# Tuning an antibody against a DUF2521 family protein

Target, a DUF2521 family protein from Metabacillus: MNEIISLKQKRHQKELKYEKRMLRELSLAEIKTEIDTCFGGFSNIVKKPVIEDGCVDFAIESFLLGAKYSKFGYLGESMNQVNKRCQIEERQIIDEMFDYFLNFGKMNDQNISFDEIYIACEFYVHNWWKQGYLKGEKRYKLRLH

Starting antibody Fv, numbered sequentially along its heavy (HC) and light (LC) chains: VH: QVQLVQSGAEVKKPGSSVKVSCKASGGDFKKYIFSWVRQAPGQGLEWMGWINDFLFRDNYAQKFQGRVIITADESSNTAYMELNSLKSEDTAVYYCAKSNLLGSGGSGFFFRGAFDIWGQGTMVTVSS VL: DIVLTQTPLSLPVSLGDQASISCRSSQSLLNSNGNTYLHWYLQKPGQSPKLLIYKVSNRFSGVPDRFSGSGSGTDFTLKISRVEAEDLGVYFCSQTLEDFTYTFGAGTKLELK

Modelled complex:
């Protein structure tokens, strides 16, 4: 009983410490630049504070997902192979971000192709996934995890 | 500003393979879809397939499925098309062309966009 | 398989003439997202194709306003209000629909009488 609870608590604390270290690698300025890159063509929508805040949260979530799985890249798998391990989790982030834009972006009033917004979300999430993966893999190679 | 520069002309024997390169400059490679389109002498344009390496996505025309391999290398900003089991009817100019993956509201740029920049073409001659 | 039929295959003109080129699709090109991905290209002799018109009616950057595109569903038209020598060559329409594949029409050669 106590050993099981203690091991679960230790694992949770280790995950939180790792996440804190990885989040130091994230730049708010870079996130805002990528928001403009992916969604600048929809600027009337993205300039809303609630939309920008959501994009920052999705960047953080995507970055941490990439960092979480980066150990498999260090162990010899290609980035594509590692991405396939968490493909469902990444797709869930993409779908949540798309739904967020639909709910808070008022897309119906803009005559905007939903396909264009979805692929922009996919590009954005995957970009931050890759950044987290690369930073996490680098820490493993330098044994700083 | 974006330029696509292809590898030089090739002469091949039937049954062999050819790999044509397409180097992109002046843009952001990960944001592009690279298509391969061929044109036999005196004939029209025939789409072969496309790739976006960043998202790990590709698609092939059914006619070329199993014979063509389209790849890309972001580190060198280069897309490739390899055509196997060459026949004389594969004699053609092979073009790479790009469209944009990311759209600008209501313009429909992803996958179904127009080919706005074309390479100079690569003549591949298949003869015994 | 969607087939694009261009007419005429050869269009002899004099400089200054109006020219009209037809592209007909074997099925509607109206995408479920409300867009129509019908594009026009010009291939001048010895050159790569160049984009003229995208999504039926939008002129690409640098394309003179004497070029116009129109149509919907299955029937599309490219018009040149006053043909100039630089307009000579082969015109292709292209399409993509739901399956992210592309097809081209056979081409229309715009040539001097």
């Amino acid at each position: 009983m106590n050993e099981i609870i203690s091991l679960k608590q230790k694992r949770h604390q280790k995950e939180l410490k790792y996440e804190k270290r990885m989040l130091r690698e994230l730049s708010l300025a870079e996130i805002k630049t990528e928001i403009d890159t992916c969604f600048g063509g929809f600027s009337n929508i993205v300039k809303k504070p609630v939309i920008e805040d959501g994009c920052v949260d999705f960047a953080i979530e995507s970055f941490l997902l990439g960092a979480k799985y980066s150990k498999f890249g260090y162990l010899g798998e290609s980035m594509n192979q590692v991405n396939k391990r968490c493909q469902i989790e990444e797709r869930q982030i993409i779908d949540e971000m798309f739904d967020y834009f639909l709910n808070f972006g008022k897309m119906n009033d803009q005559n905007i192709s939903f396909d264009e917004i979805y692929i922009a979300c996919e590009f954005y999430v995957h970009n931050w996934w890759k950044q987290g993966y690369l930073k996490g893999e680098k820490r493993y190679k330098l044994r700083l995890h | 500003q974006v330029q696509l520069v292809q590898s030089g002309a090739e002469v091949k024997k039937p049954g062999s393979s050819v790999k044509v390169s397409c180097k992109a400059s002046g843009g952001d490679f990960k944001k592009y879809i690279f298509s391969w389109v061929r044109q036999a002498p005196g004939q029209g344009l025939e789409w072969m397939g496309w790739i976006n390496d960043f998202l790990f996505r590709d698609n092939y025309a059914q006619k070329f499925q199993g014979r063509v391999i389209i790849t890309a290398d972001e580190s060198s900003n280069t897309a490739y098309m390899e055509l196997n089991s060459l026949k004389s009817e594969d004699t053609a100019v092979y073009y790479c062309a790009k469209s944009n993956l990311l759209g600008s509201g209501g313009s429909g740029f992803f996958f179904r966009g127009a080919f706005d920049i074309w390479g100079q073409g690569t003549m591949v001659t298949v003869s015994s | 398989d969607i087939v694009l039929t261009q007419t005429p295959l050869s269009l002899p003109v004099s400089l200054g003439d109006q020219a009209s080129i037809s592209c007909r699709s074997s099925q509607s090109l109206l995408n479920s997202n409300g867009n129509t991905y019908l594009h026009w290209y010009l291939q001048k002799p010895g050159q790569s194709p160049k984009l003229l018109i995208y999504k039926v009616s939008n002129r690409f950057s640098g394309v003179p306003d004497r070029f116009s595109g129109s149509g919907s569903g299955t029937d599309f038209t490219l018009k040149i209000s006053r043909v100039e020598a630089e307009d000579l060559g082969v015109y292709f329409c292209s399409q993509t629909l739901e399956d992210f594949t592309y097809t081209f029409g056979a081409g229309t050669k715009l040539e001097l009488k």

All structures and binding outcomes here were predicted by computer, and none was measured experimentally.

## The helix around target Phe123

Round 1 made HC Lys30→Asp + HC Phe54→Val, and the variant was predicted to bind far worse than the starting design. HC Lys30, in CDR-H1, had rested on target Phe123. HC Phe54, in CDR-H2, had covered Phe123, His126, Asn127 and Lys130. The variant could not be placed reliably, so the charge reversal, the lost ring or both may have been responsible.

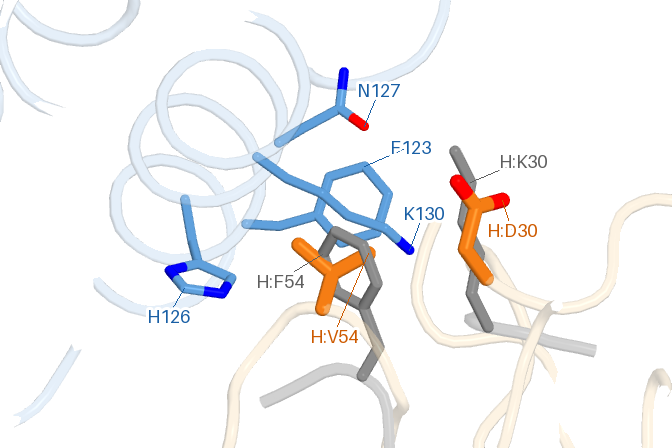
HC Lys30→Asp + HC Phe54→Val near target Phe123, His126, Asn127 and Lys130, with old side chains gray, new ones orange and target residues blue. Dashes in these pictures mark polar contacts in a single prediction; the text follows the consensus of the predictions, so the two can differ.

With HC Phe110→Ile in round 2, predicted affinity decreased. This CDR-H3 ring had lain against target Asp115, Glu116 and Ile119, whereas isoleucine found no lasting contact. The pose shifted and HC Gly106 lost its backbone hydrogen bond to Glu116, suggesting that the ring helped seat the loop.

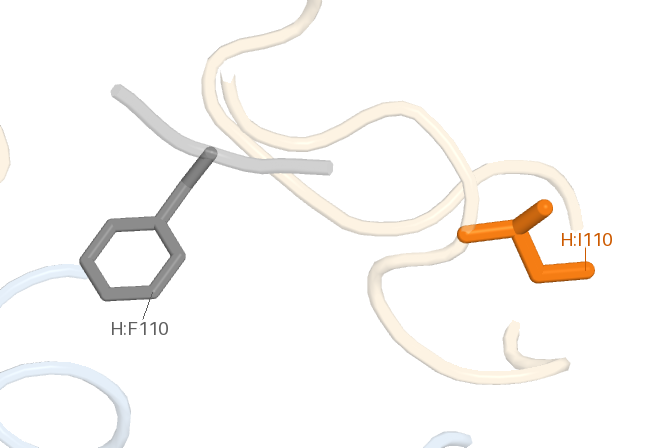
HC Phe110→Ile, with the old binder overlaid on the new pose.

Modelling HC Phe54→Tyr + LC Asn35→His in round 3 suggested poorer binding. Tyrosine gained a hydrogen bond to target Asn127 but gave up packing there and a backbone hydrogen bond to Lys130. In CDR-L1, position 35 only grazed the target before and after. Neither mutation was tested alone.

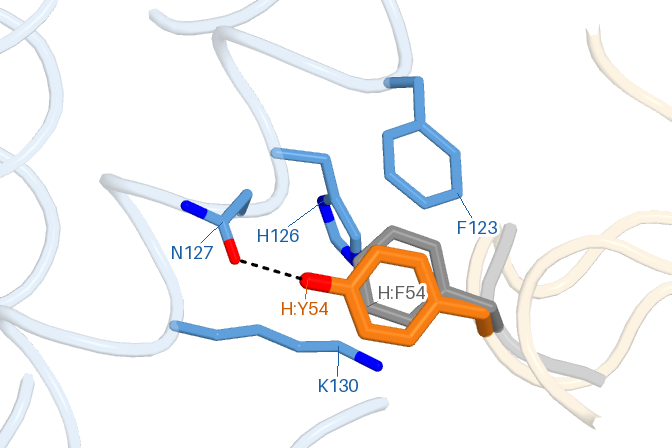
HC Phe54→Tyr beside target Phe123, His126, Asn127 and Lys130.

Round 4 tried HC Leu102→Arg, which was predicted to bind far worse. The CDR-H3 leucine had nestled against target Ala120 and Phe123, and the variant had no dependable pose. A long, charged side chain probably fitted this nonpolar patch badly.

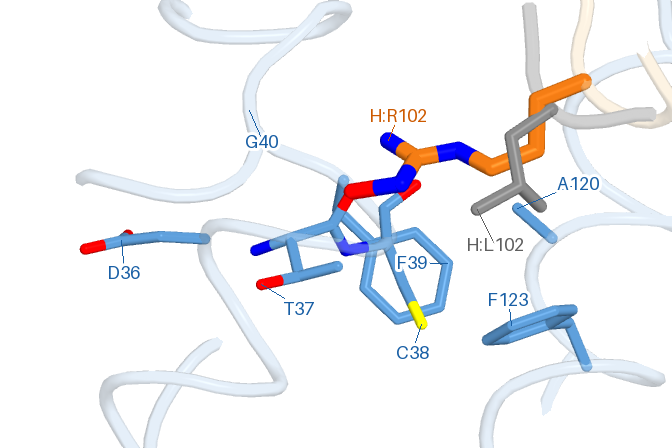
HC Leu102→Arg near target Thr37, Cys38, Ala120 and Phe123.

With HC Leu101→Ile + HC Ser107→Gly in round 5, computed affinity increased, and both entered the working design. Isoleucine kept leucine's contact with target Phe123 but not Ile119, while position 107 lost its backbone hydrogen bond to Glu116. These losses did not explain the gain. New links elsewhere may have helped: a hydrogen bond from HC Lys30 to target Asn127 and a salt bridge from HC Glu74 to Lys130.

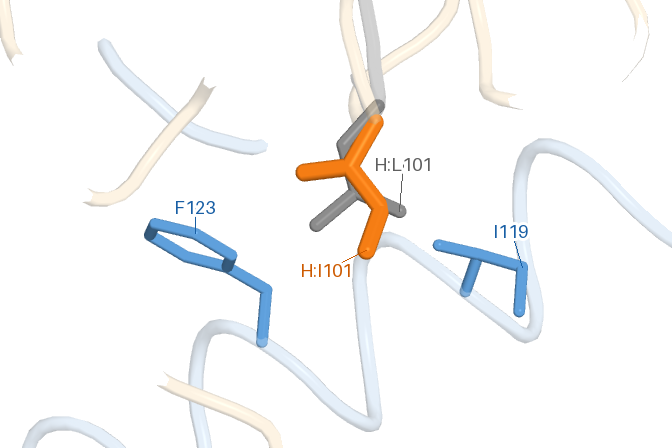
HC Leu101→Ile beside target Ile119 and Phe123.

## CDR-H2 and the CDR-H3 tip

Modelling HC Phe56→Trp + HC Phe111→Asp in round 6 suggested better binding, and both were kept. Tryptophan's larger ring retained contacts with target Met79, Asn80, Asn83 and His126 and also reached Lys130. Aspartate abandoned phenylalanine's contact with Ile119. As the pose shifted, the HC Glu74 salt bridge disappeared, but HC Lys30 formed one with target Glu34 and the HC Phe54 backbone bonded to Lys130.

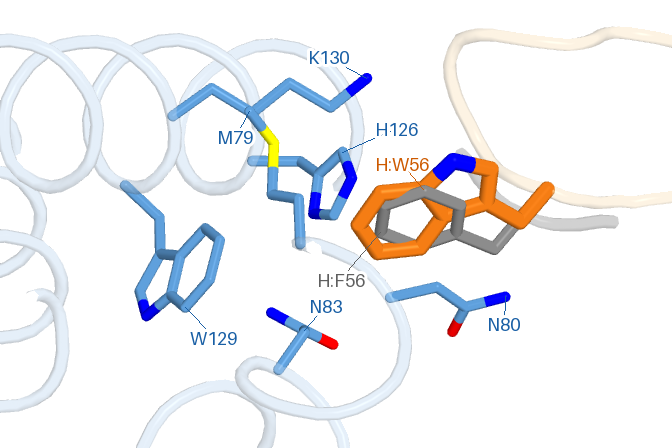
HC Phe56→Trp among target Met79, Asn80, Asn83, His126, Trp129 and Lys130.

In round 7, HC Phe109→Lys was predicted to bind much like the working design and was not adopted. The ring had touched target Ile112 and Glu116, while lysine held no steady contact, so this packing appeared dispensable.

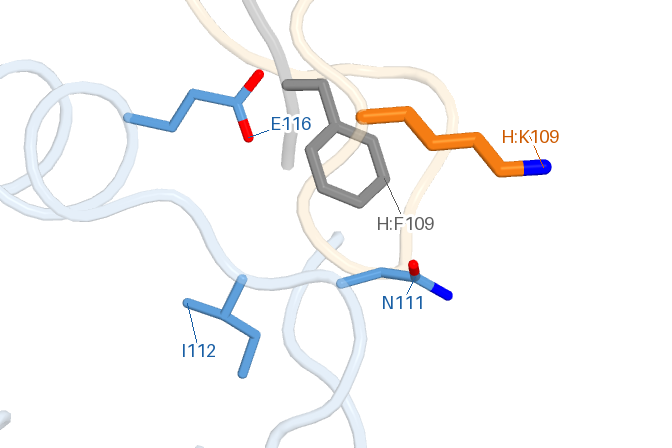
HC Phe109→Lys near target Asn111, Ile112 and Glu116.

With the reversions HC Trp56→Phe + HC Gly107→Ser in round 8, predicted affinity fell. The smaller ring no longer reached target Met79 or Lys130. HC Phe54 also let go of Lys130, and HC Lys30 lost its salt bridge to Glu34. Position 107 merely lost a faint contact with Gly41.

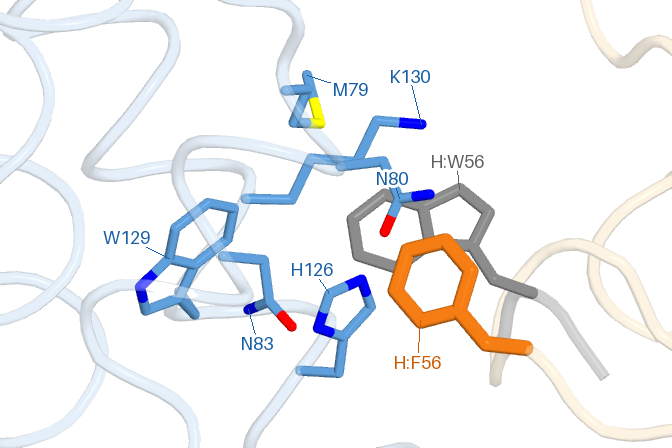
HC Trp56→Phe among target Met79, Asn80, Asn83, His126 and Lys130.

Modelling HC Phe54→Tyr + HC Phe110→Met in round 9 pointed to poorer binding. Tyrosine again hydrogen-bonded to target Asn127, this time losing packing on His126. Methionine made no stable contact where phenylalanine had been brushing Glu116. Tyrosine had now appeared in two setbacks, though always with another mutation.

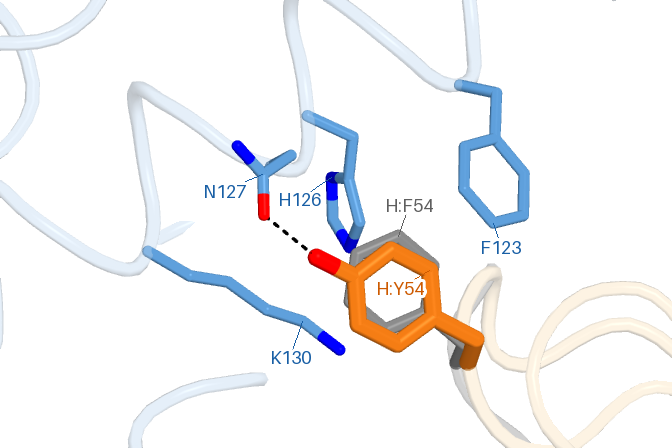
HC Phe54→Tyr next to target Phe123, His126, Asn127 and Lys130.

Round 10 made HC Leu102→Val + HC Gly108→Trp, predicted to bind far worse than the working design. Leucine had spanned target Cys38, Ala120 and Phe123, but the shorter valine reached only Phe123. Tryptophan added bulk to the loop yet only skimmed Gly40 and Gly41. An underfilled patch, a distorted loop or both could explain the drop.

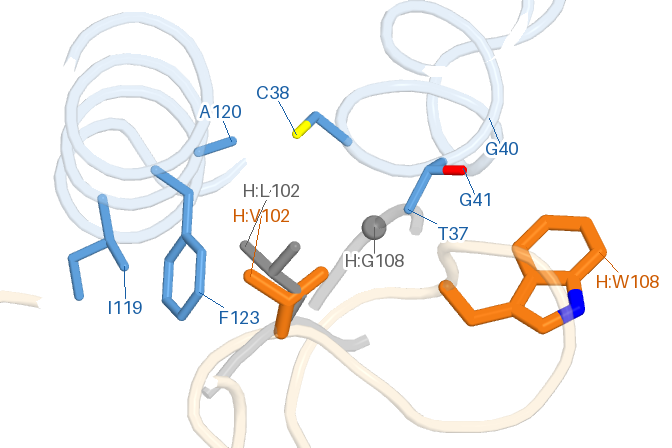
HC Leu102→Val + HC Gly108→Trp near target Cys38, Gly40, Gly41, Ala120 and Phe123.

With HC Gly107→Ser alone in round 11, predicted affinity was maintained, and glycine stayed. Only the slight touch on target Gly41 vanished. This implicated the loss of HC Trp56 in round 8 and hinted that HC Ile101 had driven round 5, although the background had since changed.

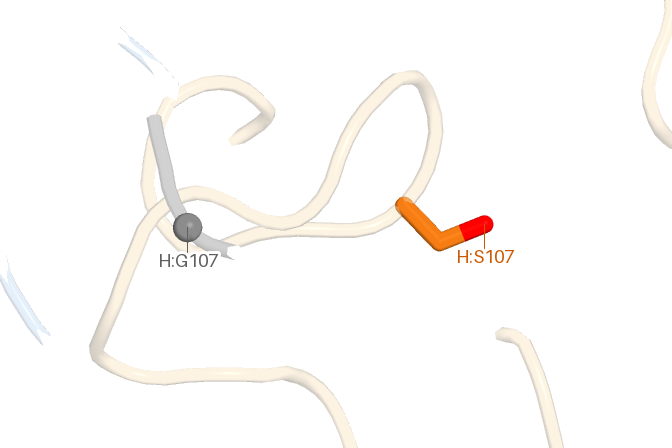
HC Gly107→Ser, with the old binder superimposed on the new pose.

## The acidic residues of the target

Modelling HC Arg57→Ile + HC Arg112→Tyr in round 12 suggested weaker binding. The arginines, in CDR-H2 and CDR-H3, had formed salt bridges with target Glu122 and Asp115, respectively. Neither uncharged replacement engaged the target, so lost charge pairing was a likely cause.

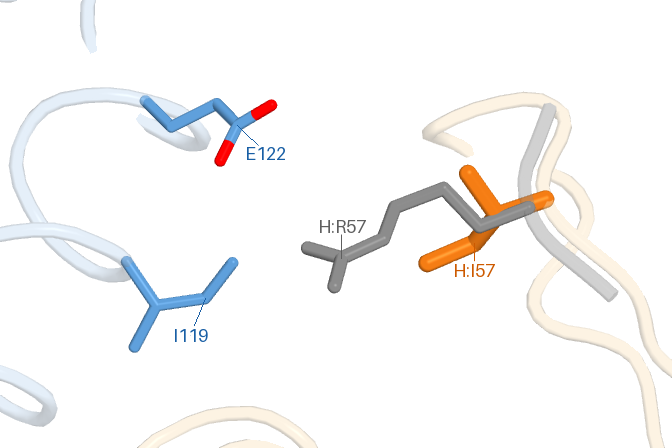
HC Arg57→Ile near target Ile119 and Glu122.

In round 13, HC Lys30→Arg was predicted to bind better and joined the working design. Like lysine, arginine paired with target Glu34, lay on Phe123 and hydrogen-bonded to Asn127. Its broad guanidinium group may have served these partners better, and neighboring HC Lys31 now packed on Phe123 too.

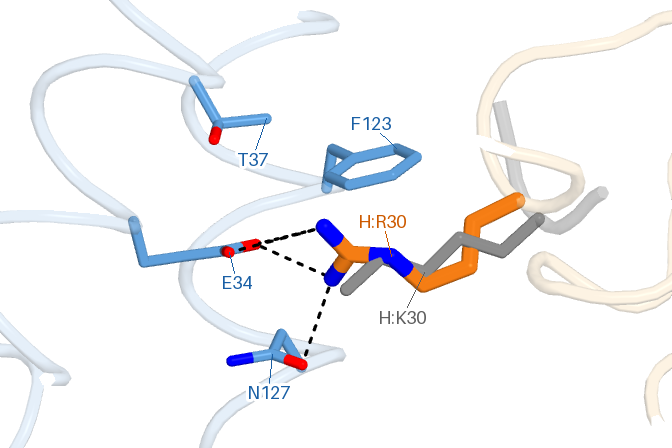
HC Lys30→Arg among target Glu34, Thr37, Phe123 and Asn127.

With HC Asp111→Phe + HC Arg112→Asn in round 14, computed affinity was about unchanged, and neither was kept. Position 111 had no steady contact either way, and asparagine dropped the salt bridge to target Asp115. That bridge thus seemed expendable, making HC Arg57 the likelier loss in round 12, unless the restored phenylalanine compensated here.

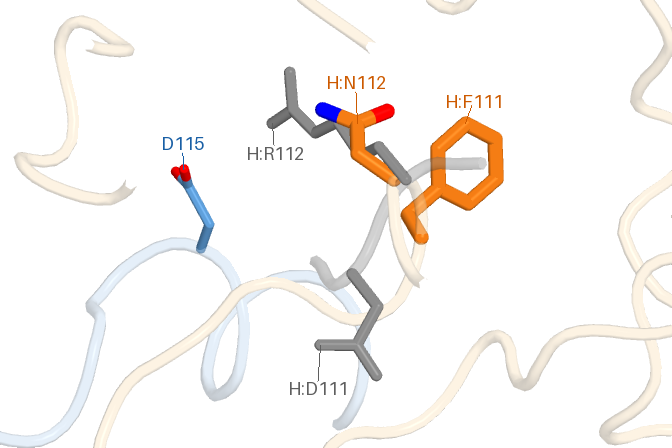
HC Asp111→Phe + HC Arg112→Asn near target Asp115.

Modelling HC Arg30→Asn + HC Gly105→His in round 15 indicated far poorer binding. Short, neutral asparagine lost the links to target Glu34 and Asn127 and scarcely reached Phe123. Histidine, like the glycine it replaced, made only glancing contacts, now with Asp36, Gly40 and Gly41. Losing arginine was a plausible cause, but crowding in CDR-H3 could not be excluded.

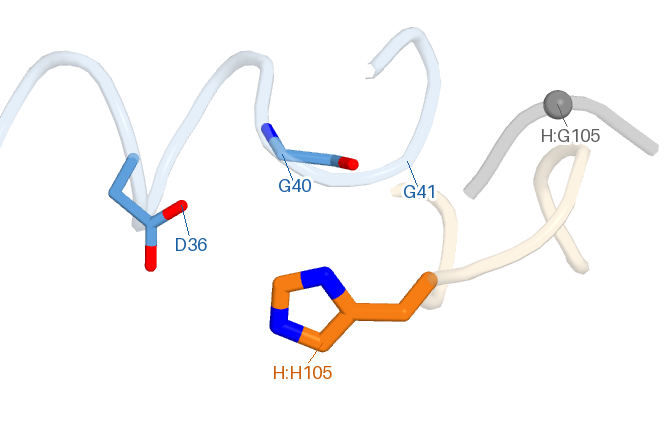
HC Gly105→His near target Asp36, Gly40 and Gly41, with the old binder overlaid on the new pose.

## The interface as a whole

The best design carried HC Lys30→Arg + HC Phe56→Trp + HC Leu101→Ile + HC Ser107→Gly + HC Phe111→Asp. It had a confidently modelled interface and was predicted to bind far better than the starting design.

Its sequence: VH: QVQLVQSGAEVKKPGSSVKVSCKASGGDFRKYIFSWVRQAPGQGLEWMGWINDFLWRDNYAQKFQGRVIITADESSNTAYMELNSLKSEDTAVYYCAKSNILGSGGGGFFDRGAFDIWGQGTMVTVSS VL: DIVLTQTPLSLPVSLGDQASISCRSSQSLLNSNGNTYLHWYLQKPGQSPKLLIYKVSNRFSGVPDRFSGSGSGTDFTLKISRVEAEDLGVYFCSQTLEDFTYTFGAGTKLELK

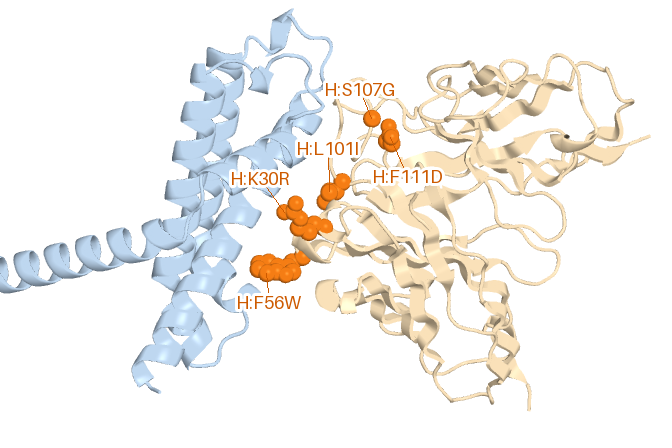
The final complex, with the target pale blue, the binder pale orange and side chains that differ from the start as orange spheres.

The predictions favored nonpolar cover for the target helix bearing Ile119, Ala120, Phe123 and His126, supplied by HC Phe54, Ile101 and Leu102. They also favored tryptophan at HC 56, broad enough to stretch from target Met79 to Lys130. Around this core, they preferred arginine at HC 30 facing target Glu34 and, less certainly, at HC 57 facing Glu122, despite the like charge of nearby target Arg91. Phenylalanine was best retained at HC 110, while HC 107, 109, 111 and 112 appeared more tolerant.

The clearest mutations to avoid were arginine at HC 102 and isoleucine at HC 110. On the weaker evidence of paired mutations, the predictions also disfavored short side chains at HC 30, valine at HC 54 or 102, tyrosine at HC 54, and bulky replacements for HC Gly105 and Gly108.